Interviewer: The target is a nucleotidyltransferase domain-containing protein from Geoalkalibacter.

Target sequence: MKPILERSRPSVSVVDFSREQLMARLRALLGGEILVSAWLIGSCARGDAKPWSDIDLILVRETDLPFVERPRLFPCLDEMGVPVDLLVYTPEEFSALENHPTSFWRQAQKERLRLI

Starting nanobody: QVQLQESGGGLVQAGGSLRLSCAVSGSIFNIILMGWYRQAPGKQREFVASIASNGKTKYRDSVKGRFTISRDNAKNTVYLQMNSLKPEDTAVYYCNAVRLLDPELLPLGSYWGQGTQVTVSS

A model of the two together, with the target as the first chain:
């Protein structure tokens, strides 16, 4: 049935929001979190997102957790209804990556938009 | 794969000095950051100092001007020179290394030493 196809899709897409609306929702969800900074990157930051695009975030906070476990610190982002890809760094790691430039970091610096 | 061995802790009177060492062995390529953290009883672990692969340093405000982090690449050793020590510097000091595992995906591996006790008596 054609309506069932729509029910099996995510109910919310990044293209259902303007970039300003998307950033406002992200700020509201992250506003209660322990963060030094938060950044929107990727296609949503560039303005070329597609309906199935993920939200890509860089989050900076103190933590003793291993890198791969850090996204679990932000369950609030499940409320976006769109997959959110998190890169969570400590302030020291974030600073070291900015001072150790790769082609990825140069592009991310150009496109990133500050949320917090 | 990265092993960290700390030394140089001990008991010292206020105003004194200590030098901590952290010897690094194992898979040391692509270490982007070395640092020192400390934890006093009943408190959360806190950042003390770091040194990036390009030599840039960062310090907790309360230790600026008293502590100096440095690196000897020939010995794969990072040092923390602690001068003008205060009783509030009393803690277990941990060495930390951060390694970039894949430059295209930017995952990090983080490695910790077992800690060395620093006790500053008044």

Designer: All structures and binding outcomes here are computed predictions, untested by experiment.

Interviewer: Numbering sequentially along each chain, what does L106G in the nanobody's CDR3 do?

Designer: It is predicted to destabilize the complex. The binder's Leu106 rests against the target's Phe104 and Trp105, and its backbone hydrogen-bonds to the target's Tyr89. With glycine, no reliable binding mode emerges, perhaps because this loop loses hydrophobic contact while gaining flexibility. The starting design remains our template, the best so far.

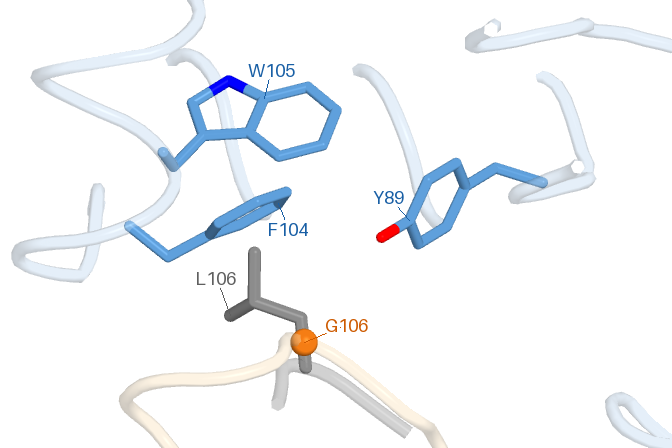
L106G beside target Tyr89, Phe104 and Trp105, with the old side chain gray, the new one orange and target residues blue. These views use one predicted model apiece and draw its polar contacts as dashes; some don't hold up in repeat predictions, and the text doesn't count them.

Interviewer: What about L105I and L108Q together, in the same loop?

Designer: The pair is also predicted to destabilize the complex, and its placement becomes uncertain. The binder's Leu105 only grazes target Leu87, whereas Leu108 nestles against target Phe67, Tyr89 and Glu93. A polar glutamine may suit those aromatic rings poorly, though the two swaps can't be judged separately.

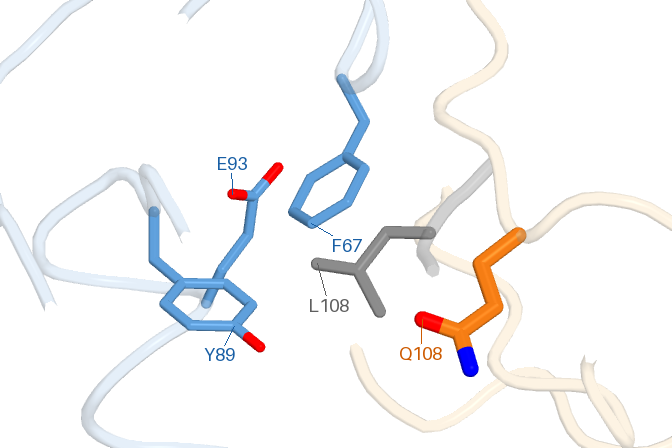
L108Q, overlaid on the template's pose, with target Phe67, Tyr89 and Glu93.

Interviewer: And L106Y?

Designer: Predicted stability is essentially unchanged. Tyrosine keeps leucine's backbone bond to target Tyr89 and its packing against Phe104 and Trp105, so an aromatic ring apparently fits. The binder's Leu100 also reaches target His100, without evident benefit. The template keeps leucine.

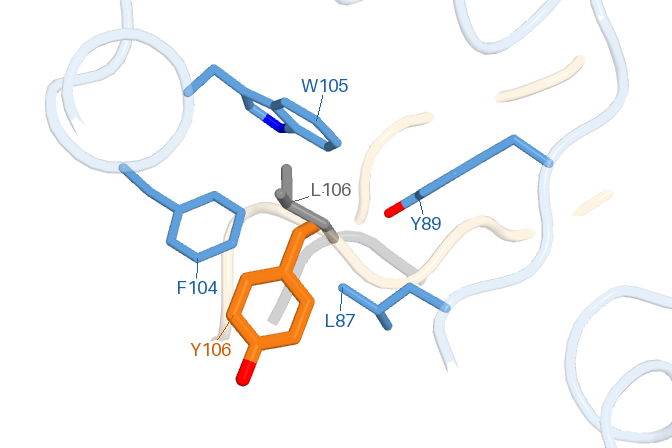
L106Y with target Leu87, Tyr89, Phe104 and Trp105.

Interviewer: How does P107L fare, one residue along?

Designer: This swap is predicted to stabilize the complex, and it joins the template. Proline and leucine both lie against target Phe67, but the binder's Pro103 now meets target Thr102 as well. Removing proline's backbone constraint may let CDR3 settle more comfortably while keeping a hydrophobic partner for the ring.

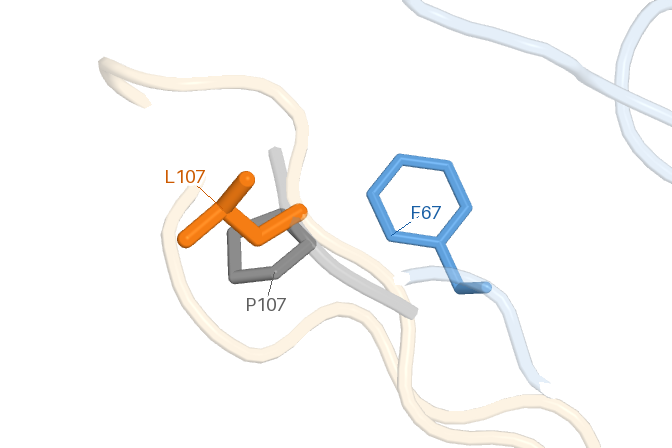
P107L beside target Phe67.

Interviewer: What happens with L107V?

Designer: The complex is predicted to be about as stable as before. The smaller valine still touches target Phe67, although the contact between binder Pro103 and target Thr102 disappears. That contact is therefore probably not essential, and either aliphatic side chain seems adequate. Leu107 stays.

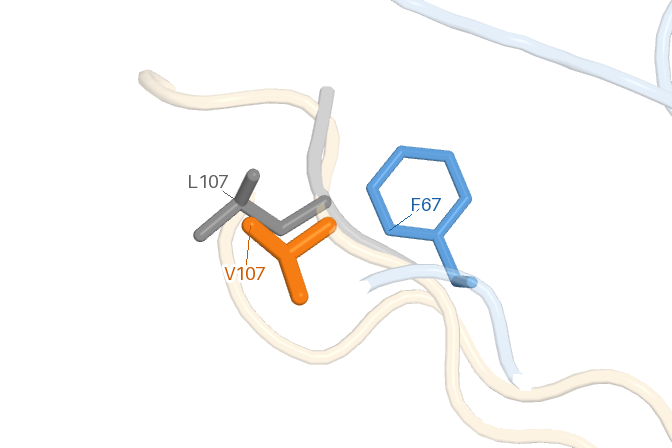
L107V beside target Phe67.

Interviewer: Suppose the design combines L106G with S110N.

Designer: Together they are predicted to stabilize the complex, and both are carried forward. Gly106 gives up leucine's packing on target Leu87, Phe104 and Trp105 but retains the backbone bond to Tyr89. Further along CDR3, Ser110 has no consistent partner, while Asn110 hydrogen-bonds to the target's Arg70, Glu93 and the backbone of Phe67.

Asparagine's amide both donates and accepts hydrogen bonds, which suits that mixed polar patch. It may secure the loop enough to accommodate glycine, though this design doesn't isolate either swap.

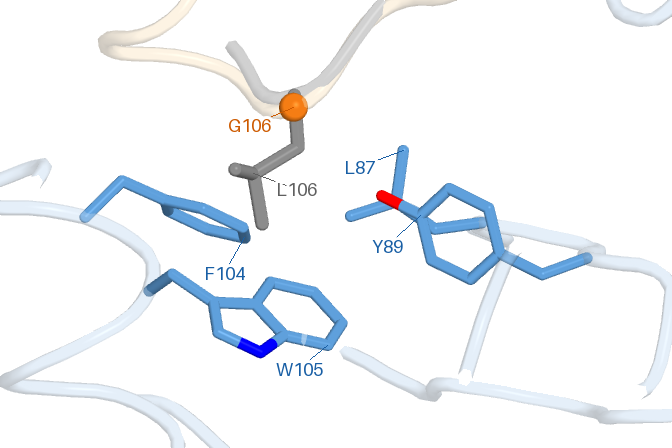
L106G with target Leu87, Tyr89, Phe104 and Trp105.

Interviewer: What does L105R do on that template?

Designer: Arginine is predicted to stabilize the complex, so the template takes it. Like leucine, it merely brushes target Leu87 and Phe104, and the contacts don't explain the gain. A charged side chain may simply suit a position with so little packing.

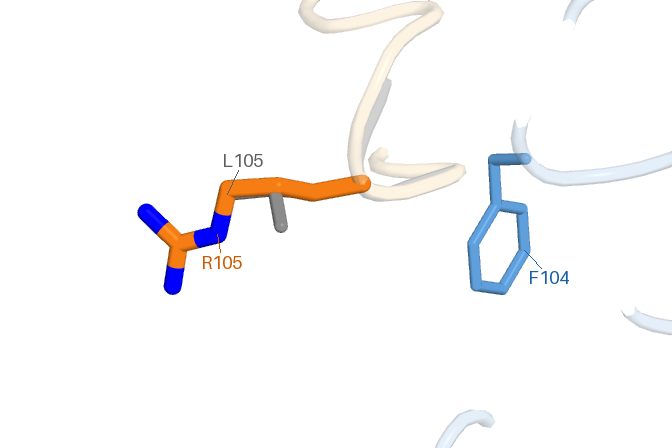
L105R near target Phe104.

Interviewer: And R105L with G106L, restoring both leucines?

Designer: That is predicted to destabilize the complex greatly. The binder's Leu105 skims target Leu87, Tyr89 and Phe104, adding little to what arginine touches. Leu106 keeps the backbone bond to Tyr89 and regains packing on Phe104 and Trp105. More hydrophobic contact evidently doesn't ensure a better design, and the template keeps Arg105 and Gly106.

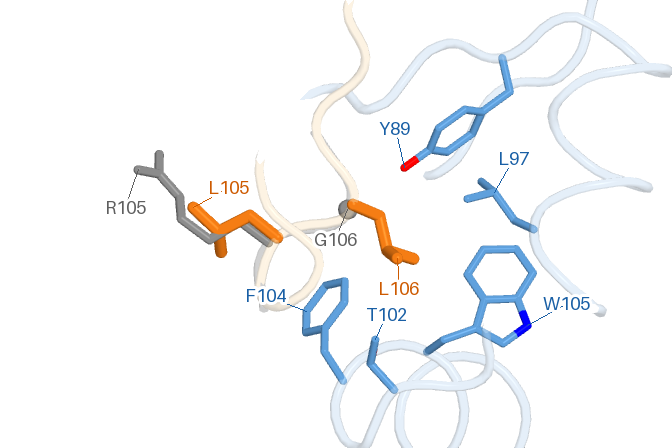
G106L and R105L with target Tyr89, Leu97, Thr102, Phe104 and Trp105.

Interviewer: Over in CDR1, what about I28L?

Designer: The swap is predicted to stabilize the complex and enters the template. Neither isoleucine nor leucine makes a lasting contact with the target here, so the interface offers no explanation. An indirect effect on the shape of CDR1 is possible.

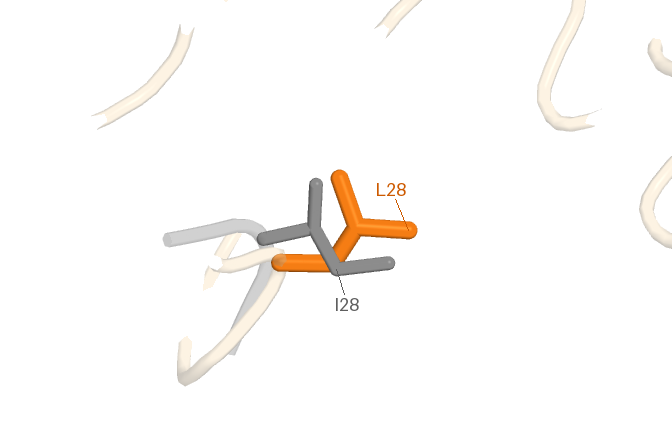
I28L, with no target residue close enough to be drawn.

Interviewer: How about G106E together with L108K?

Designer: A large destabilization of the complex is predicted, with no dependable pose. In the template, Gly106 bonds through its backbone to target Tyr89, and Leu108 sits against Phe67, Tyr89 and Glu93. Both swaps bring charges toward an aromatic surface, where shedding water would be costly. Either or both could be responsible, and neither is kept.

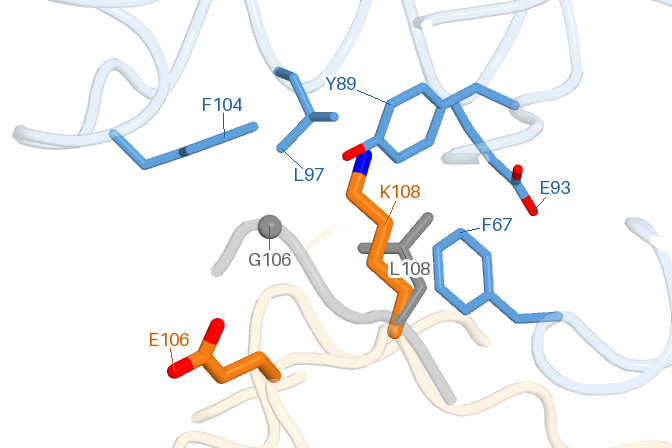
G106E and L108K, overlaid on the template's pose, with target Phe67, Tyr89, Glu93, Leu97 and Phe104.

Interviewer: And G106L alone?

Designer: By itself it is predicted to destabilize the complex, so glycine stays. Leucine preserves the backbone bond to target Tyr89 and packs against Phe104 and Trp105, but the binder's Glu104 loses its hydrogen bond to target Ser103.

The preference at 106 thus seems to depend on context. The starting loop favors leucine over glycine, while this remodelled loop favors glycine, perhaps because bulk there now displaces its neighbors.

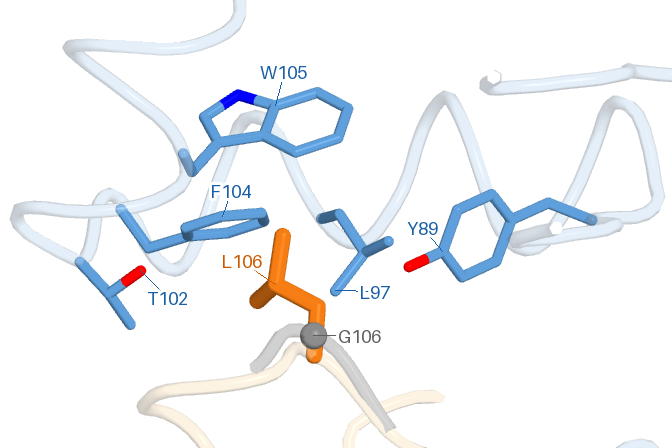
G106L with target Tyr89, Leu97, Thr102, Phe104 and Trp105.

Interviewer: What comes of V98L plus L108H, both in CDR3?

Designer: They are predicted to destabilize the complex severely, leaving the binder's position unresolved. Its Val98 and Leu108 both lean on target Glu93, with Leu108 also covering Phe67 and Tyr89. A longer residue at 98 could crowd that spot, and the more polar histidine may be a poor substitute against the rings. Their effects can't be separated, and the template stands.

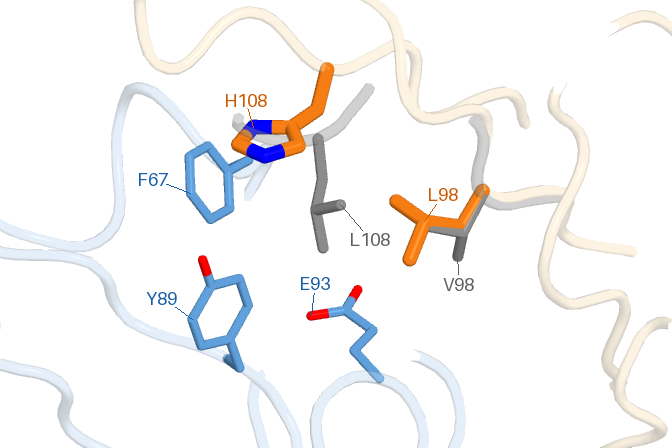
L108H and V98L, overlaid on the template's pose, with target Phe67, Tyr89 and Glu93.

Interviewer: What does V98I do on its own?

Designer: It too is predicted to destabilize the complex sharply. Isoleucine still contacts target Glu93, but the binder's Ser50 loses its packing on target Glu92, and Asn110 loses its hydrogen bond to target Arg70. One extra methylene may be enough to shift the binder against this helix. Valine stays.

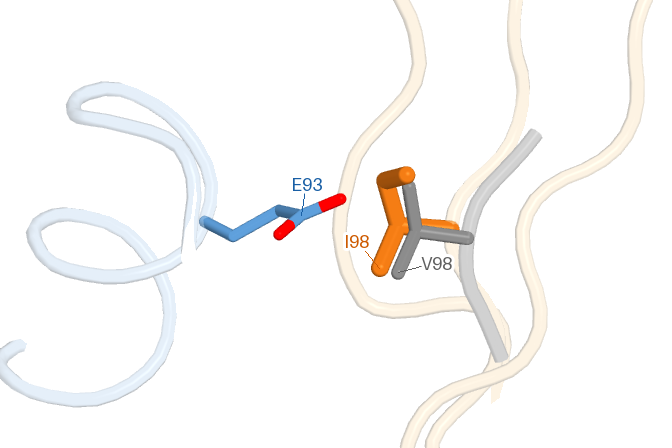
V98I beside target Glu93.

Interviewer: And I32M, in CDR1?

Designer: Methionine is predicted to destabilize the complex strongly, and no convincing pose remains. The template's Ile32 packs against target Leu97 and His100. Methionine is also hydrophobic, but longer and more flexible, so isoleucine's compact, branched shape probably matters. It is retained.

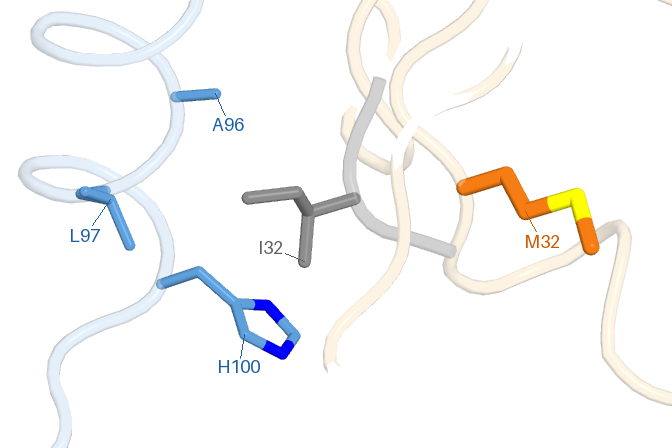
I32M, overlaid on the template's pose, with target Ala96, Leu97 and His100.

Interviewer: Moving to CDR2, how does S50F do?

Designer: The prediction is a much less stable complex. Phenylalanine touches target Glu92, as serine does, and the binder's Ile32 gains contact with target Ala96. However, the framework's Arg45 loses its salt bridge to target Asp64. The bulky ring may tilt the nanobody away from that charge pair, so Ser50 remains.

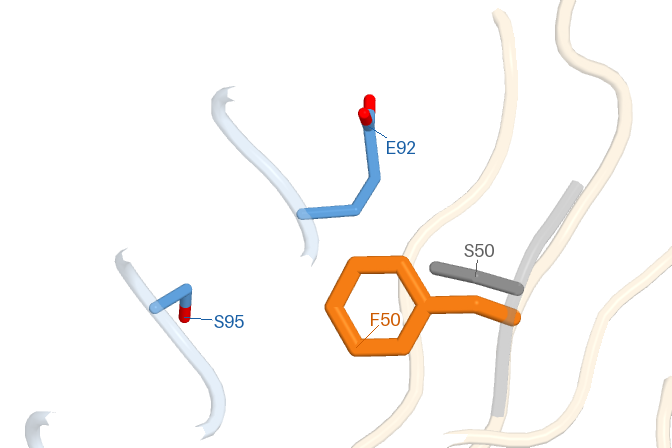
S50F with target Glu92 and Ser95.

Interviewer: What about R105S with N110S?

Designer: This design is predicted to destabilize the complex substantially. At binder position 105, serine has the same glancing contact with target Leu87 and Phe104 as arginine. At 110, the shorter serine only grazes target Glu93, giving up asparagine's hydrogen bonds to that residue, Arg70 and the Phe67 backbone. Losing that network is a plausible cause, but removing the arginine may contribute too. Neither swap is kept.

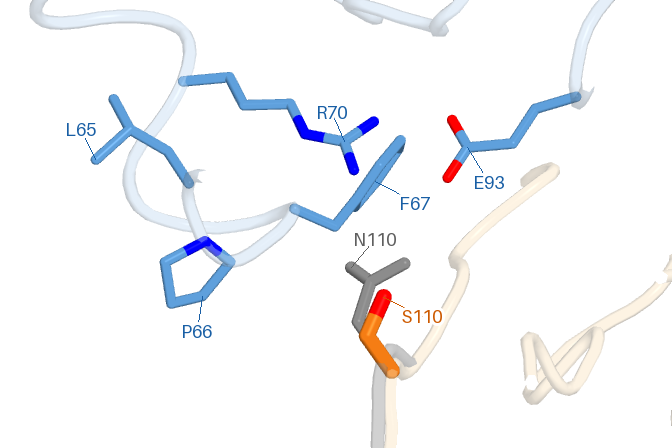
N110S with target Leu65, Pro66, Phe67, Arg70 and Glu93.

Interviewer: Which design is best overall?

Designer: The template carrying I28L, L105R, L106G, P107L and S110N. It is predicted to form a far more stable complex than the starting nanobody, with a confidently modelled interface.

Final sequence: QVQLQESGGGLVQAGGSLRLSCAVSGSLFNIILMGWYRQAPGKQREFVASIASNGKTKYRDSVKGRFTISRDNAKNTVYLQMNSLKPEDTAVYYCNAVRLLDPERGLLGNYWGQGTQVTVSS

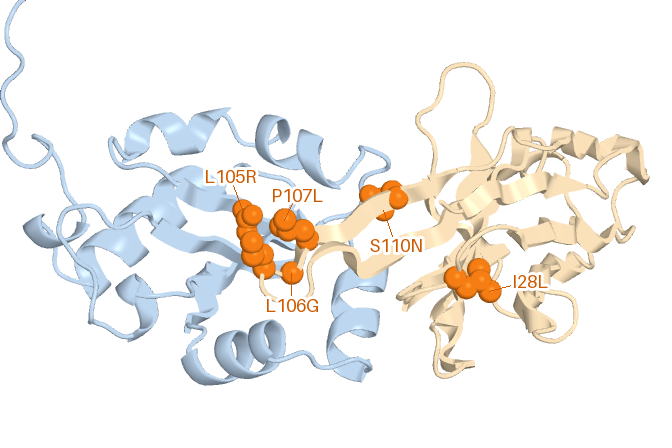
The whole final complex, with the target pale blue, the binder pale orange and side chains that differ from the start as orange spheres.

Interviewer: So what does this target want from a binder?

Designer: The predictions favor a CDR3 that combines hydrophobic packing with well-placed hydrogen bonds. That means leucine or valine at 107 against target Phe67, leucine at 108 against Phe67, Tyr89 and Glu93, and asparagine at 110 reaching Arg70, Glu93 and the Phe67 backbone. Position 106 supplies a backbone bond to target Tyr89, with glycine preferred to leucine in the remodelled loop. Arginine at 105 and leucine at 28 are favored for reasons the contacts don't reveal.

Along the target's helix from Glu92 to Leu97, the predictions favor a close fit from the binder's Ile32, Ser50 and Val98. Its Leu33 and Phe47 also pack there, and Arg45 pairs with target Asp64, though no swap probes those three.

They argue against longer or bulkier side chains at 32, 50 and 98, even conservative ones. Polar or charged residues at 108 also look risky, although each appears only alongside a second swap.